The target is a cytosolic fatty-acid binding protein domain-containing protein from Gelechioidea: MSYLGKEYHLESQENFEAFLDTFGPDAPEAFKKAMLNQKAFLKLVKNGDSYTLYTNSVDNTTKELTFKSGVEFDEQLRGNACKTTITVDGNVVTQVQKFDNGVVMTIKREFTDNQLVATITMSQWDGVAKRIYKA

The starting binder and first template is a nanobody, numbered sequentially: QVQLQESGGGLVQAGGSLRLSCAASGNTLSTYDVGWYRQAPGKEREFVAGIIWGLPVYADSVKGRFTISRDNAKNTVYLQMNSLKPEDTAVYYCAAWKLFSPTSYWGQGTQVTVSS

Co-folded model of the target and the binder:
């Protein structure tokens, strides 16, 4: 798969501010601004039957998430625990995060040689957000 | 449900420092987003600093002067306030909420008074 090991860098996003509004009535504008202005990257690496997803946080630290396709694991999102499954199916990588309050977030990542489209949906929200990356 | 109690407020001279604490009970704070807000008399409550989706975030007026931290073993969030100014005078509130939840939990507040 030609997208494995390639760095993709965020170029544009659609409806992402509306998605950030779902974070709670007291989520501050400063948080939303930081997320909207993030210079994000993403890289997916395969090692045997395991994958490592590399991303950066808004504070520019690199995050690593190691998983097996389709196998649920416990994820700590900086104090927000969830049950996460990431499934790799060709050029489509689907991440499902189940939070302890019943919310389910889905991130569908569609890779090409030069582009990554990440589509974000969430239970109990009727919108769709996208983040578009270039290699 | 989580209950929050602030402490560490008081009277301090301009240029001084204070450390506020927010102790949580009834649930573990490590699974919550947390924030510090303040309200001066006659003004609306404003955001000061928070740890939201694990990201430390600051209002522009306090960047470089205030530092938020969390000690999960003590179930406590801190606000270190340095280089205090009279305009930092307010009641400071600790708040917590679950990610994507419409409900927030608030402490009773602690008074901070900065004199010139």
């Amino acid at each position: 798969m030609s997208y494995l090991g390639k760095e993709y860098h965020l170029e544009s996003q659609e409806n992402f501010e509306a998605f950030l509004d779902t974070f709670g009535p007291d989520a501050p504008e400063a948080f939303k601004k930081a997320m909207l202005n993030q210079k994000a990257f993403l890289k997916l690496v395969k090692n045997g039957d395991s994958y490592t997803l590399y991303t950066n946080s808004v504070d520019n630290t690199t995050k690593e998430l190691t998983f097996k396709s389709g196998v649920e694991f416990d994820e700590q999102l900086r104090g927000n625990a969830c049950k996460t499954t990431i499934t790799v199916d060709g050029n489509v990588v689907t991440q499902v995060q189940k939070f302890d309050n019943g919310v389910v977030m889905t991130i569908k990542r569609e890779f090409t040689d030069n582009q990554l489209v990440a589509t974000i949906t969430m239970s109990q929200w009727d919108g769709v957000a996208k983040r578009i990356y270039k290699a | 449900q989580v209950q929050l109690q602030e402490s560490g407020g008081g009277l301090v001279q301009a240029g001084g420092s204070l450390r506020l604490s927010c102790a949580a009970s009834g649930n573990t704070l490590s699974t919550y987003d947390v924030g510090w807000y303040r309200q001066a008399p006659g003004k609306e409550r404003e955001f000061v600093a928070g740890i939201i989706w694990g990201l430390p975030v600051y209002a522009d007026s306090v960047k470089g002067r205030f530092t938020i931290s969390r000690d999960n073993a003590k179930n406590t969030v801190y606000l270190q306030m340095n280089s205090l100014k009279p305009e930092d005078t307010a009641v400071y509130y600790c708040a917590a909420w679950k990610l994507f939840s419409p409900t927030s939990y608030w402490g009773q507040g602690t008074q901070v008074t900065v004199s010139s």

All structures and effects on binding described here are computed predictions, not laboratory measurements.

Problem: What does Y32R/Y58W/F100N/S101V do? Binder F100 rests against target F23, F99, V103 and M122, while the other three residues make little or no contact.

Solution: The mutant is predicted to weaken binding and cannot be placed reliably on the target. Polar asparagine probably suits that hydrophobic patch poorly, though the other changes may contribute.

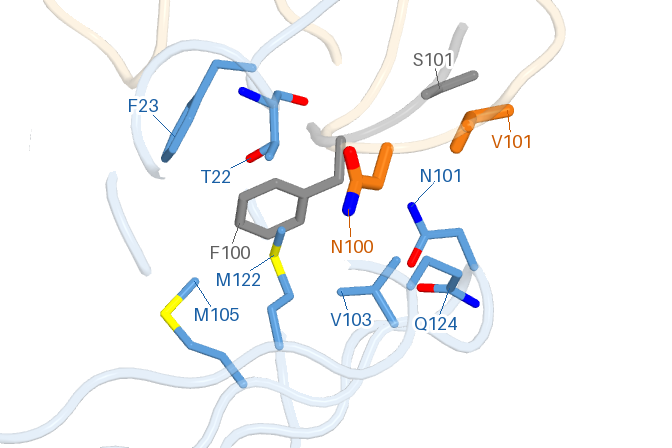
F100N/S101V near target F23, V103 and M122, with old side chains gray, new ones orange and target residues blue. Only one of the repeated predictions is pictured each time, with dashes for its possible hydrogen bonds; only those that persist from model to model count as bonds in the text.

Problem: Binder I52 lies against target P28 and F31, and binder P102 grazes target P25. How does I52V/P102R fare?

Solution: Predicted affinity is about the same, so the template stays. Both new residues keep the old contacts, suggesting that the smaller valine suffices in this setting.

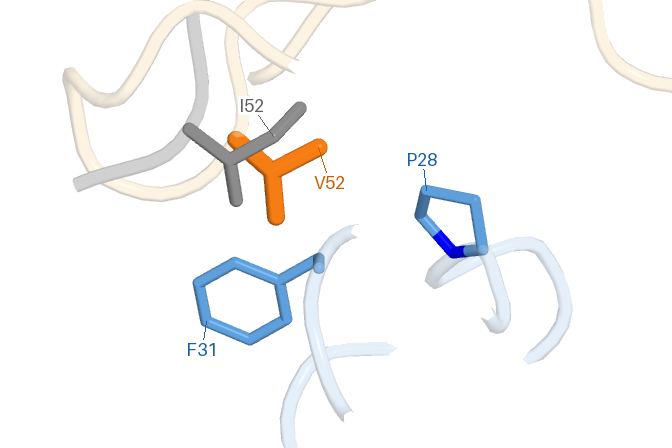
I52V beside target P28 and F31.

Problem: What about T31R/D33G? Both binder residues lightly touch target N80, and T31 also brushes target G79.

Solution: The pair is expected to hurt. No dependable binding arrangement emerges, so contacts cannot show whether the added bulk, altered charge or glycine's flexibility is responsible.

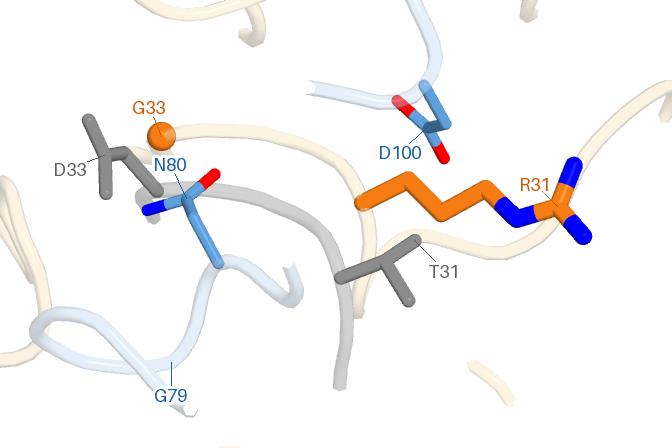
T31R/D33G near target G79, N80 and D100.

Problem: Binder L99 contacts target F23, N80 and F99, and its backbone hydrogen-bonds to target N101. What follows from L99P?

Solution: The predicted effect is neutral, and the change is not kept. Proline retains the backbone bond but loses the packing. Binder W53 now reaches target F99, which may compensate.

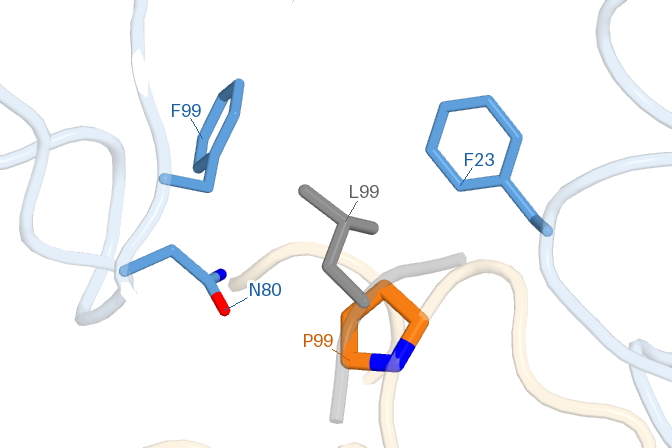
L99P beside target F23, N80 and F99.

Problem: How does W53V/Y58K/K98I/F100L fare? Binder W53 and F100 meet hydrophobic target residues around F23, binder K98 forms a salt bridge with target D100, and binder Y58 skims target A30.

Solution: Predicted affinity is far lower, and the binder's placement is uncertain. Shrinking two aromatic anchors while removing the salt bridge plausibly costs too much, but no single change can be blamed.

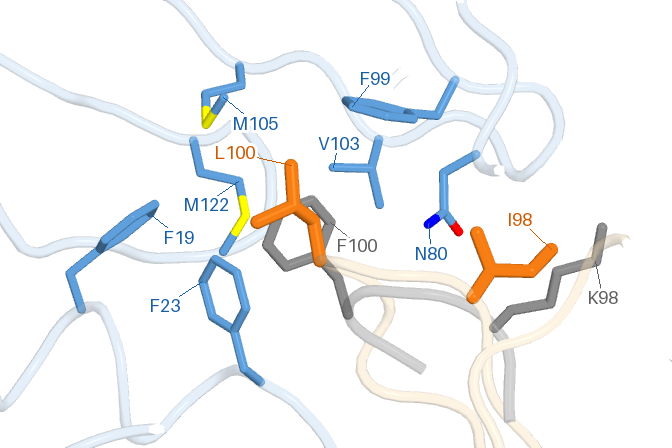
K98I/F100L near target F23, F99, V103 and M122.

Problem: What does P56I/L99I/F100M/P102R do? Binder L99 and F100 both lean on target F23 and F99, while the two prolines hardly engage the target.

Solution: It is predicted to strengthen binding and becomes the template. Binder I99 contacts target F23, F99 and V103, while binder M100 reaches target T22, V103, M122, Q124 and W125. Flexible methionine may follow this surface better than a rigid ring, although the credit belongs to the set.

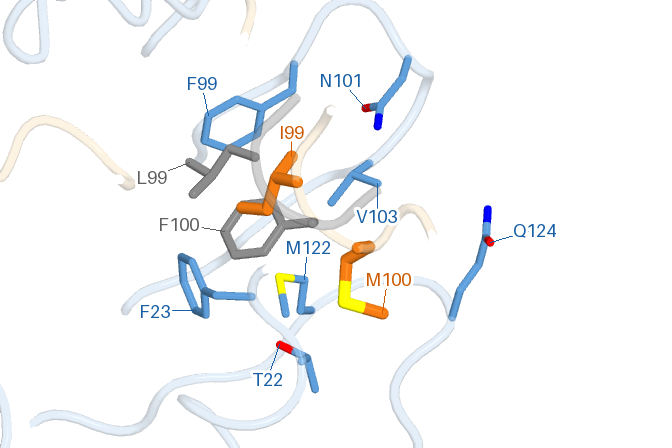
L99I/F100M among target T22, F23, F99, V103 and M122.

Problem: Binder I52 and V57 both touch target F31, with I52 also on target P28. What happens with I52F/V57Y?

Solution: The mutant is predicted to diminish binding sharply. Binder F52 adds target F23 and A27, and binder Y57 adds target A30, but binder W97 moves from target G24 and P25 to D26. The rings may crowd this region despite making more contacts.

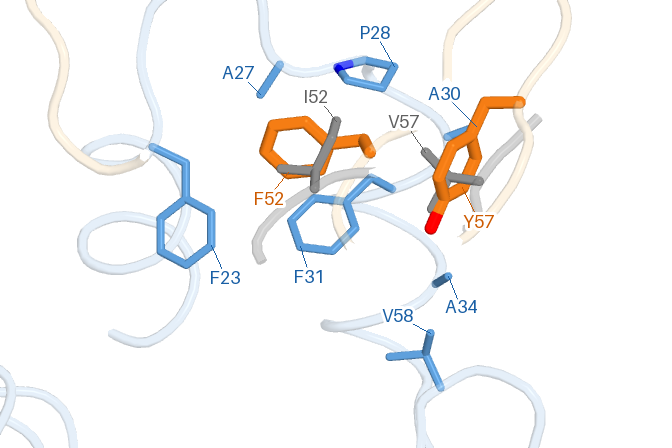
I52F/V57Y near target F23, A27, P28, A30 and F31.

Problem: What about S30N/W53Q/I99F/S104R? Binder W53 contacts target F19, F23, F31 and M105, and binder I99 target F23, F99 and V103. The serines lie by target N80 and P25, respectively.

Solution: The predicted effect is negative. Binder N30 gains a backbone bond to target A81, binder R104 a salt bridge to target D26, and the new phenylalanine extra packing. However, binder Q53 touches only target F23 and F99, so losing tryptophan's broad surface may outweigh these gains.

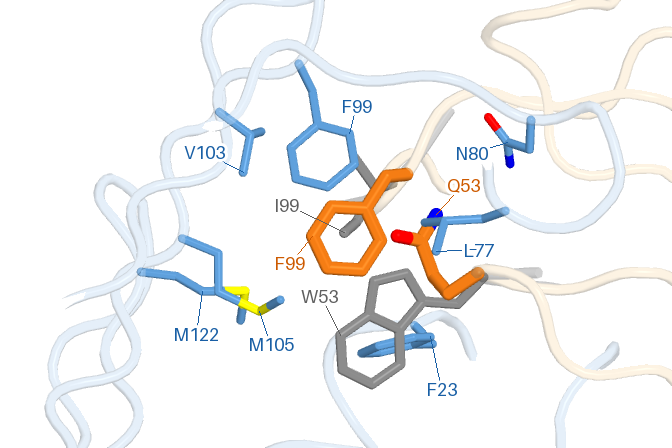
W53Q/I99F among target F23, F99, V103 and M105.

Problem: Binder I56 only brushes target R78. What does I56T do?

Solution: Predicted affinity is essentially unchanged, and the template keeps isoleucine. Threonine finds no lasting partner, suggesting that this position contributes little in this template.

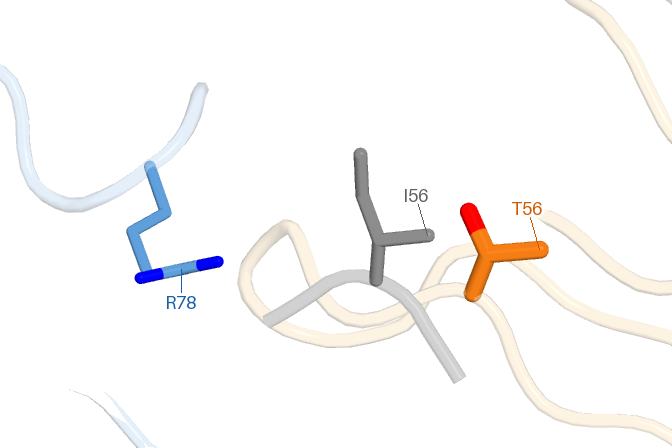
I56T beside target R78.

Problem: Binder T28 has no stable contact with the target. What does T28N do?

Solution: It is expected to help and is carried forward. N28 makes no stable contact either, but new hydrogen bonds join binder S30 to target A81, and binder Y32 and R70 to target N80. The benefit seems indirect, perhaps through the shape of the CDR1 loop.

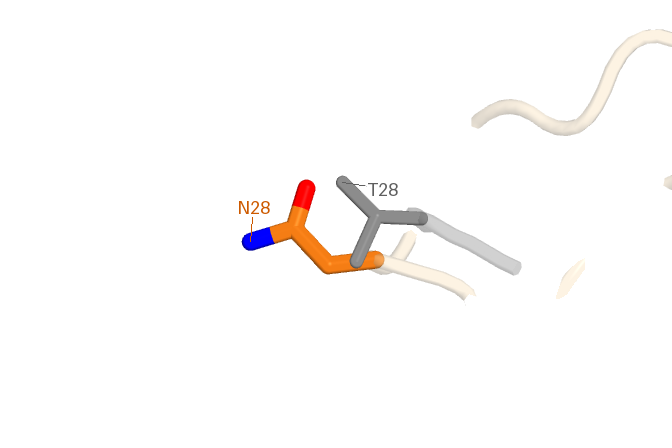
T28N, with no target residue close enough to draw.

Problem: How does K98R/I99L/M100F/R102P fare? Binder K98 pairs with target D100, binder I99 and M100 share target V103 and M122, and binder R102 grazes target P25.

Solution: Predicted affinity is much lower. R98 loses the salt bridge despite keeping the charge, and binder L99 loses target F99, V103 and M122, though binder F100 packs widely. Three changes restore starting residues and probably undo the earlier gain, but K98R may share the blame.

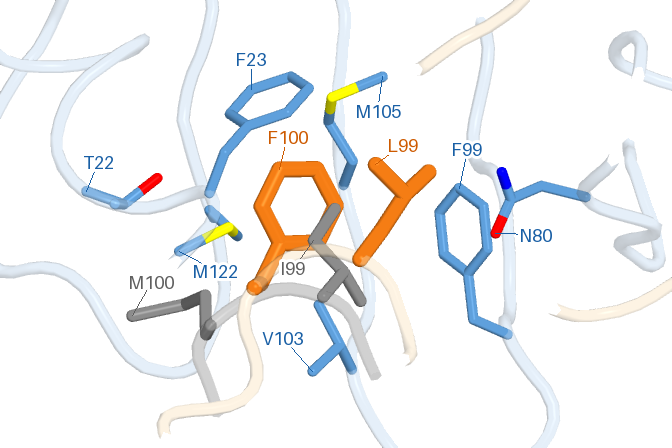
I99L/M100F near target F23, N80, F99, V103 and M122.

Problem: Binder I99 sits against target F23, F99, V103 and M122, and binder S101 skims target G24 and P25. What follows from I99M/S101D?

Solution: The pair is predicted to weaken binding. Methionine adds target M105 and aspartate hydrogen-bonds to target N101, but binder R70 and N72 lose bonds to target N80 and G79. Those losses, or the cost of partly burying a charge, may be responsible.

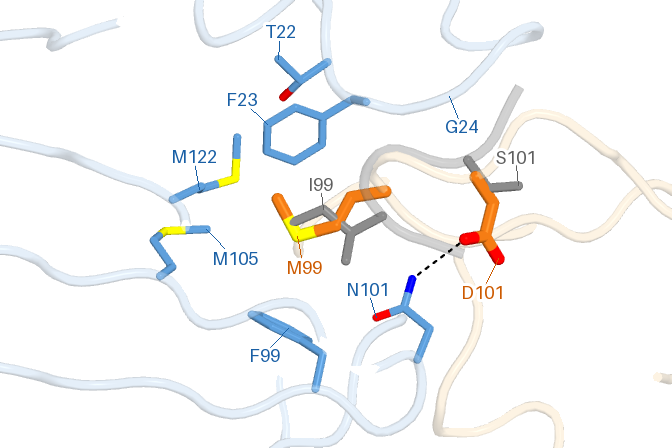
I99M/S101D near target F23, F99, N101 and M105.

Problem: Binder R102 makes only glancing contact with target P25. What about R102Y?

Solution: This change is expected to hurt. Tyrosine has no steady partner, and binder S30 and T31 lose their bonds to target A81 and D100. The local contacts do not explain these distant losses.

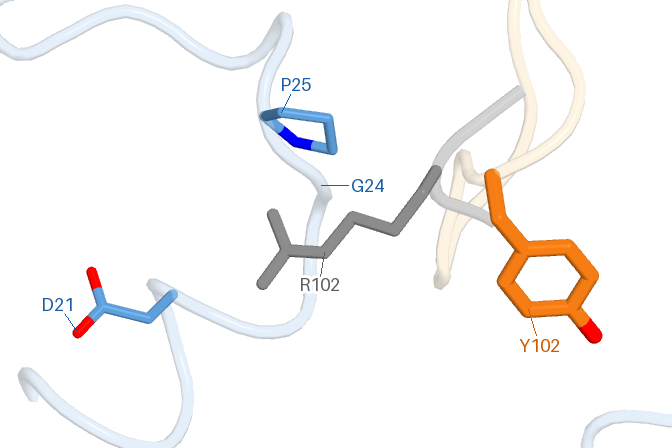
R102Y near target D21, G24 and P25.

Problem: What does I52L/W53E do? Binder I52 touches target F23, P28 and F31. Binder W53 nestles among target F19, F23, M35 and M105 and hydrogen-bonds to target Q97.

Solution: The predicted effect is strongly negative. The binder docks differently, with E53 forming salt bridges to target K63 and R78. A charged side chain is probably unwelcome in the hydrophobic pocket that tryptophan fills, though I52L may also matter.

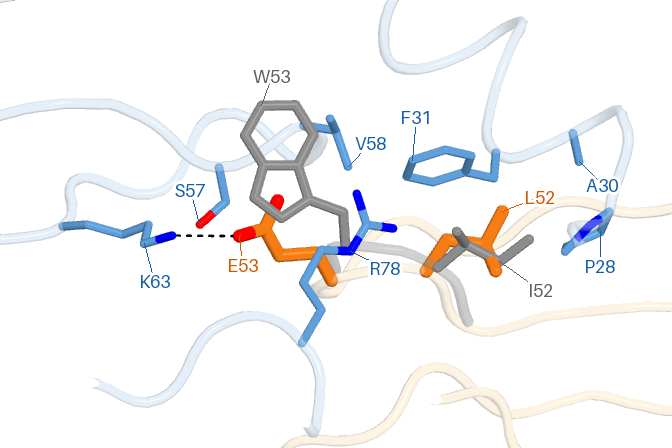
I52L/W53E near target F31, K63 and R78, with the old binder laid onto the new pose.

Problem: Binder I99 fits against target F23, F99, V103 and M122, with a backbone bond to target N101. How does I99Y fare?

Solution: It is predicted to diminish binding greatly. The binder shifts, and tyrosine meets target L77, R78 and N80 while losing V103, M122 and the N101 bond. Its long, hydroxyl-tipped ring probably cannot fit where isoleucine does.

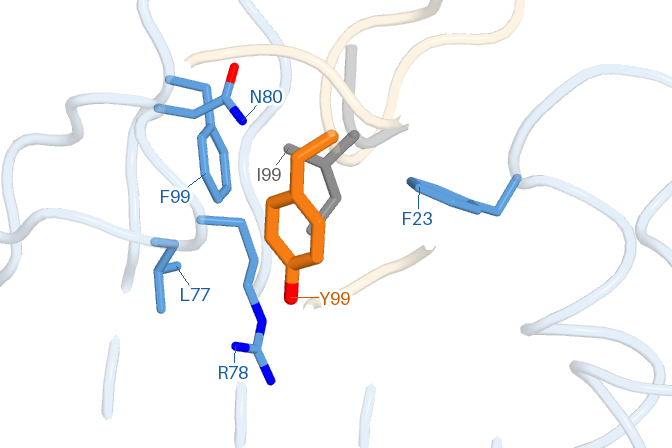
I99Y near target F23, L77, R78, N80 and F99, with the old binder laid onto the new pose.

Problem: Binder L55 contacts target F31, M35 and V58, while binder Y58 brushes target A30. What happens with L55Q/Y58F?

Solution: The mutant is predicted to boost binding greatly and becomes the template. Q55 keeps leucine's partners, adds target S57 and hydrogen-bonds to the backbone of target V58. Binder F58 remains peripheral, so glutamine's mix of packing and polar bonding is the likelier cause, although neither change is tested alone.

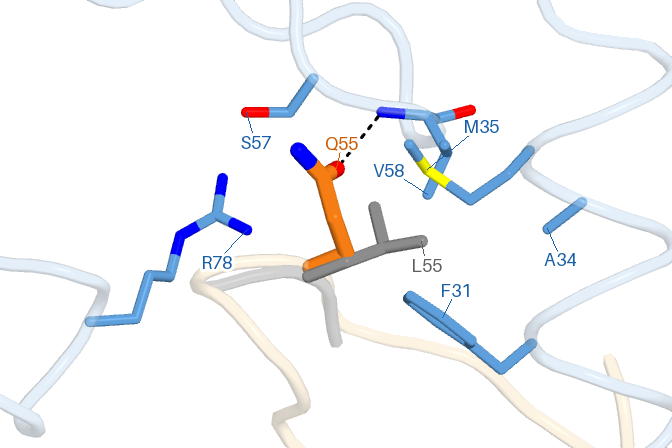
L55Q among target F31, M35, S57 and V58.

Problem: What does I52V/I56T do? Binder I52 rests on target P28 and F31, and binder I56 now lies against target R78.

Solution: Predicted affinity is far lower, although each change appears in an earlier neutral mutant. Valine keeps its partners, but threonine leaves target R78, and binder W53 and G54 lose bonds to target Q97 and R78. The more closely fitted CDR2 loop may now depend on these larger side chains.

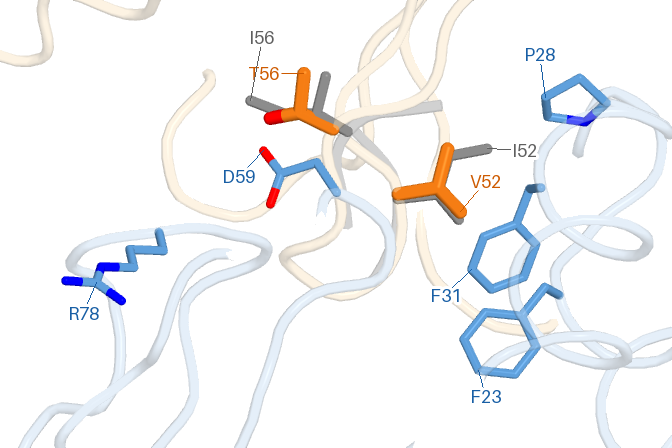
I52V/I56T near target P28, F31 and R78.

The best design carries T28N/L55Q/P56I/Y58F/L99I/F100M/P102R, with a confidently modelled interface and far higher predicted affinity than the start: QVQLQESGGGLVQAGGSLRLSCAASGNNLSTYDVGWYRQAPGKEREFVAGIIWGQIVFADSVKGRFTISRDNAKNTVYLQMNSLKPEDTAVYYCAAWKIMSRTSYWGQGTQVTVSS

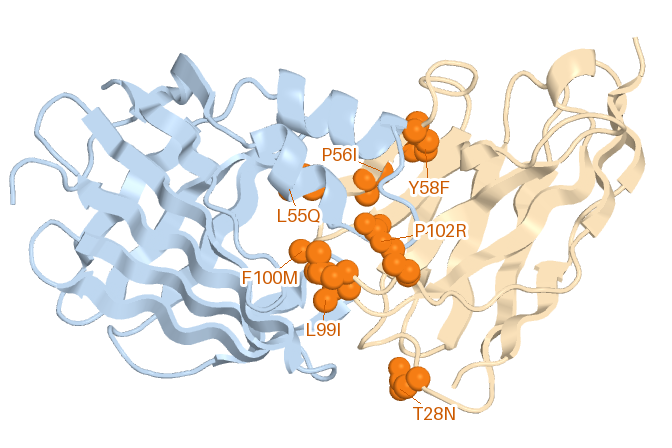
The final complex, with the target pale blue, the binder pale orange and side chains that differ from the start as orange spheres.

The predictions favor a hydrophobic core with carefully sized side chains. Binder W53 fills the pocket of target F19, F23, M35, M105 and I107 and bonds to target Q97. Branched I99 and flexible M100 of the binder cover the patch around target F23 and V103, while binder I52 and V57 supply compact packing against target F31.

Around this core, they favor binder Q55 bonding to the backbone of target V58, binder I56 against target R78, and binder K98 paired with target D100. In the final model, binder R102 bonds to the backbone of target D21, F23 and P25, and binder residues 30 to 33 bond to target N80, A81 and D100, perhaps helped by binder N28.

The predictions disfavor tyrosine at binder position 99 or 102. Mutants with several changes also argue, less directly, against small or polar replacements at 53, asparagine at 100, aromatic rings at both 52 and 57, and trimming 52 and 56 together.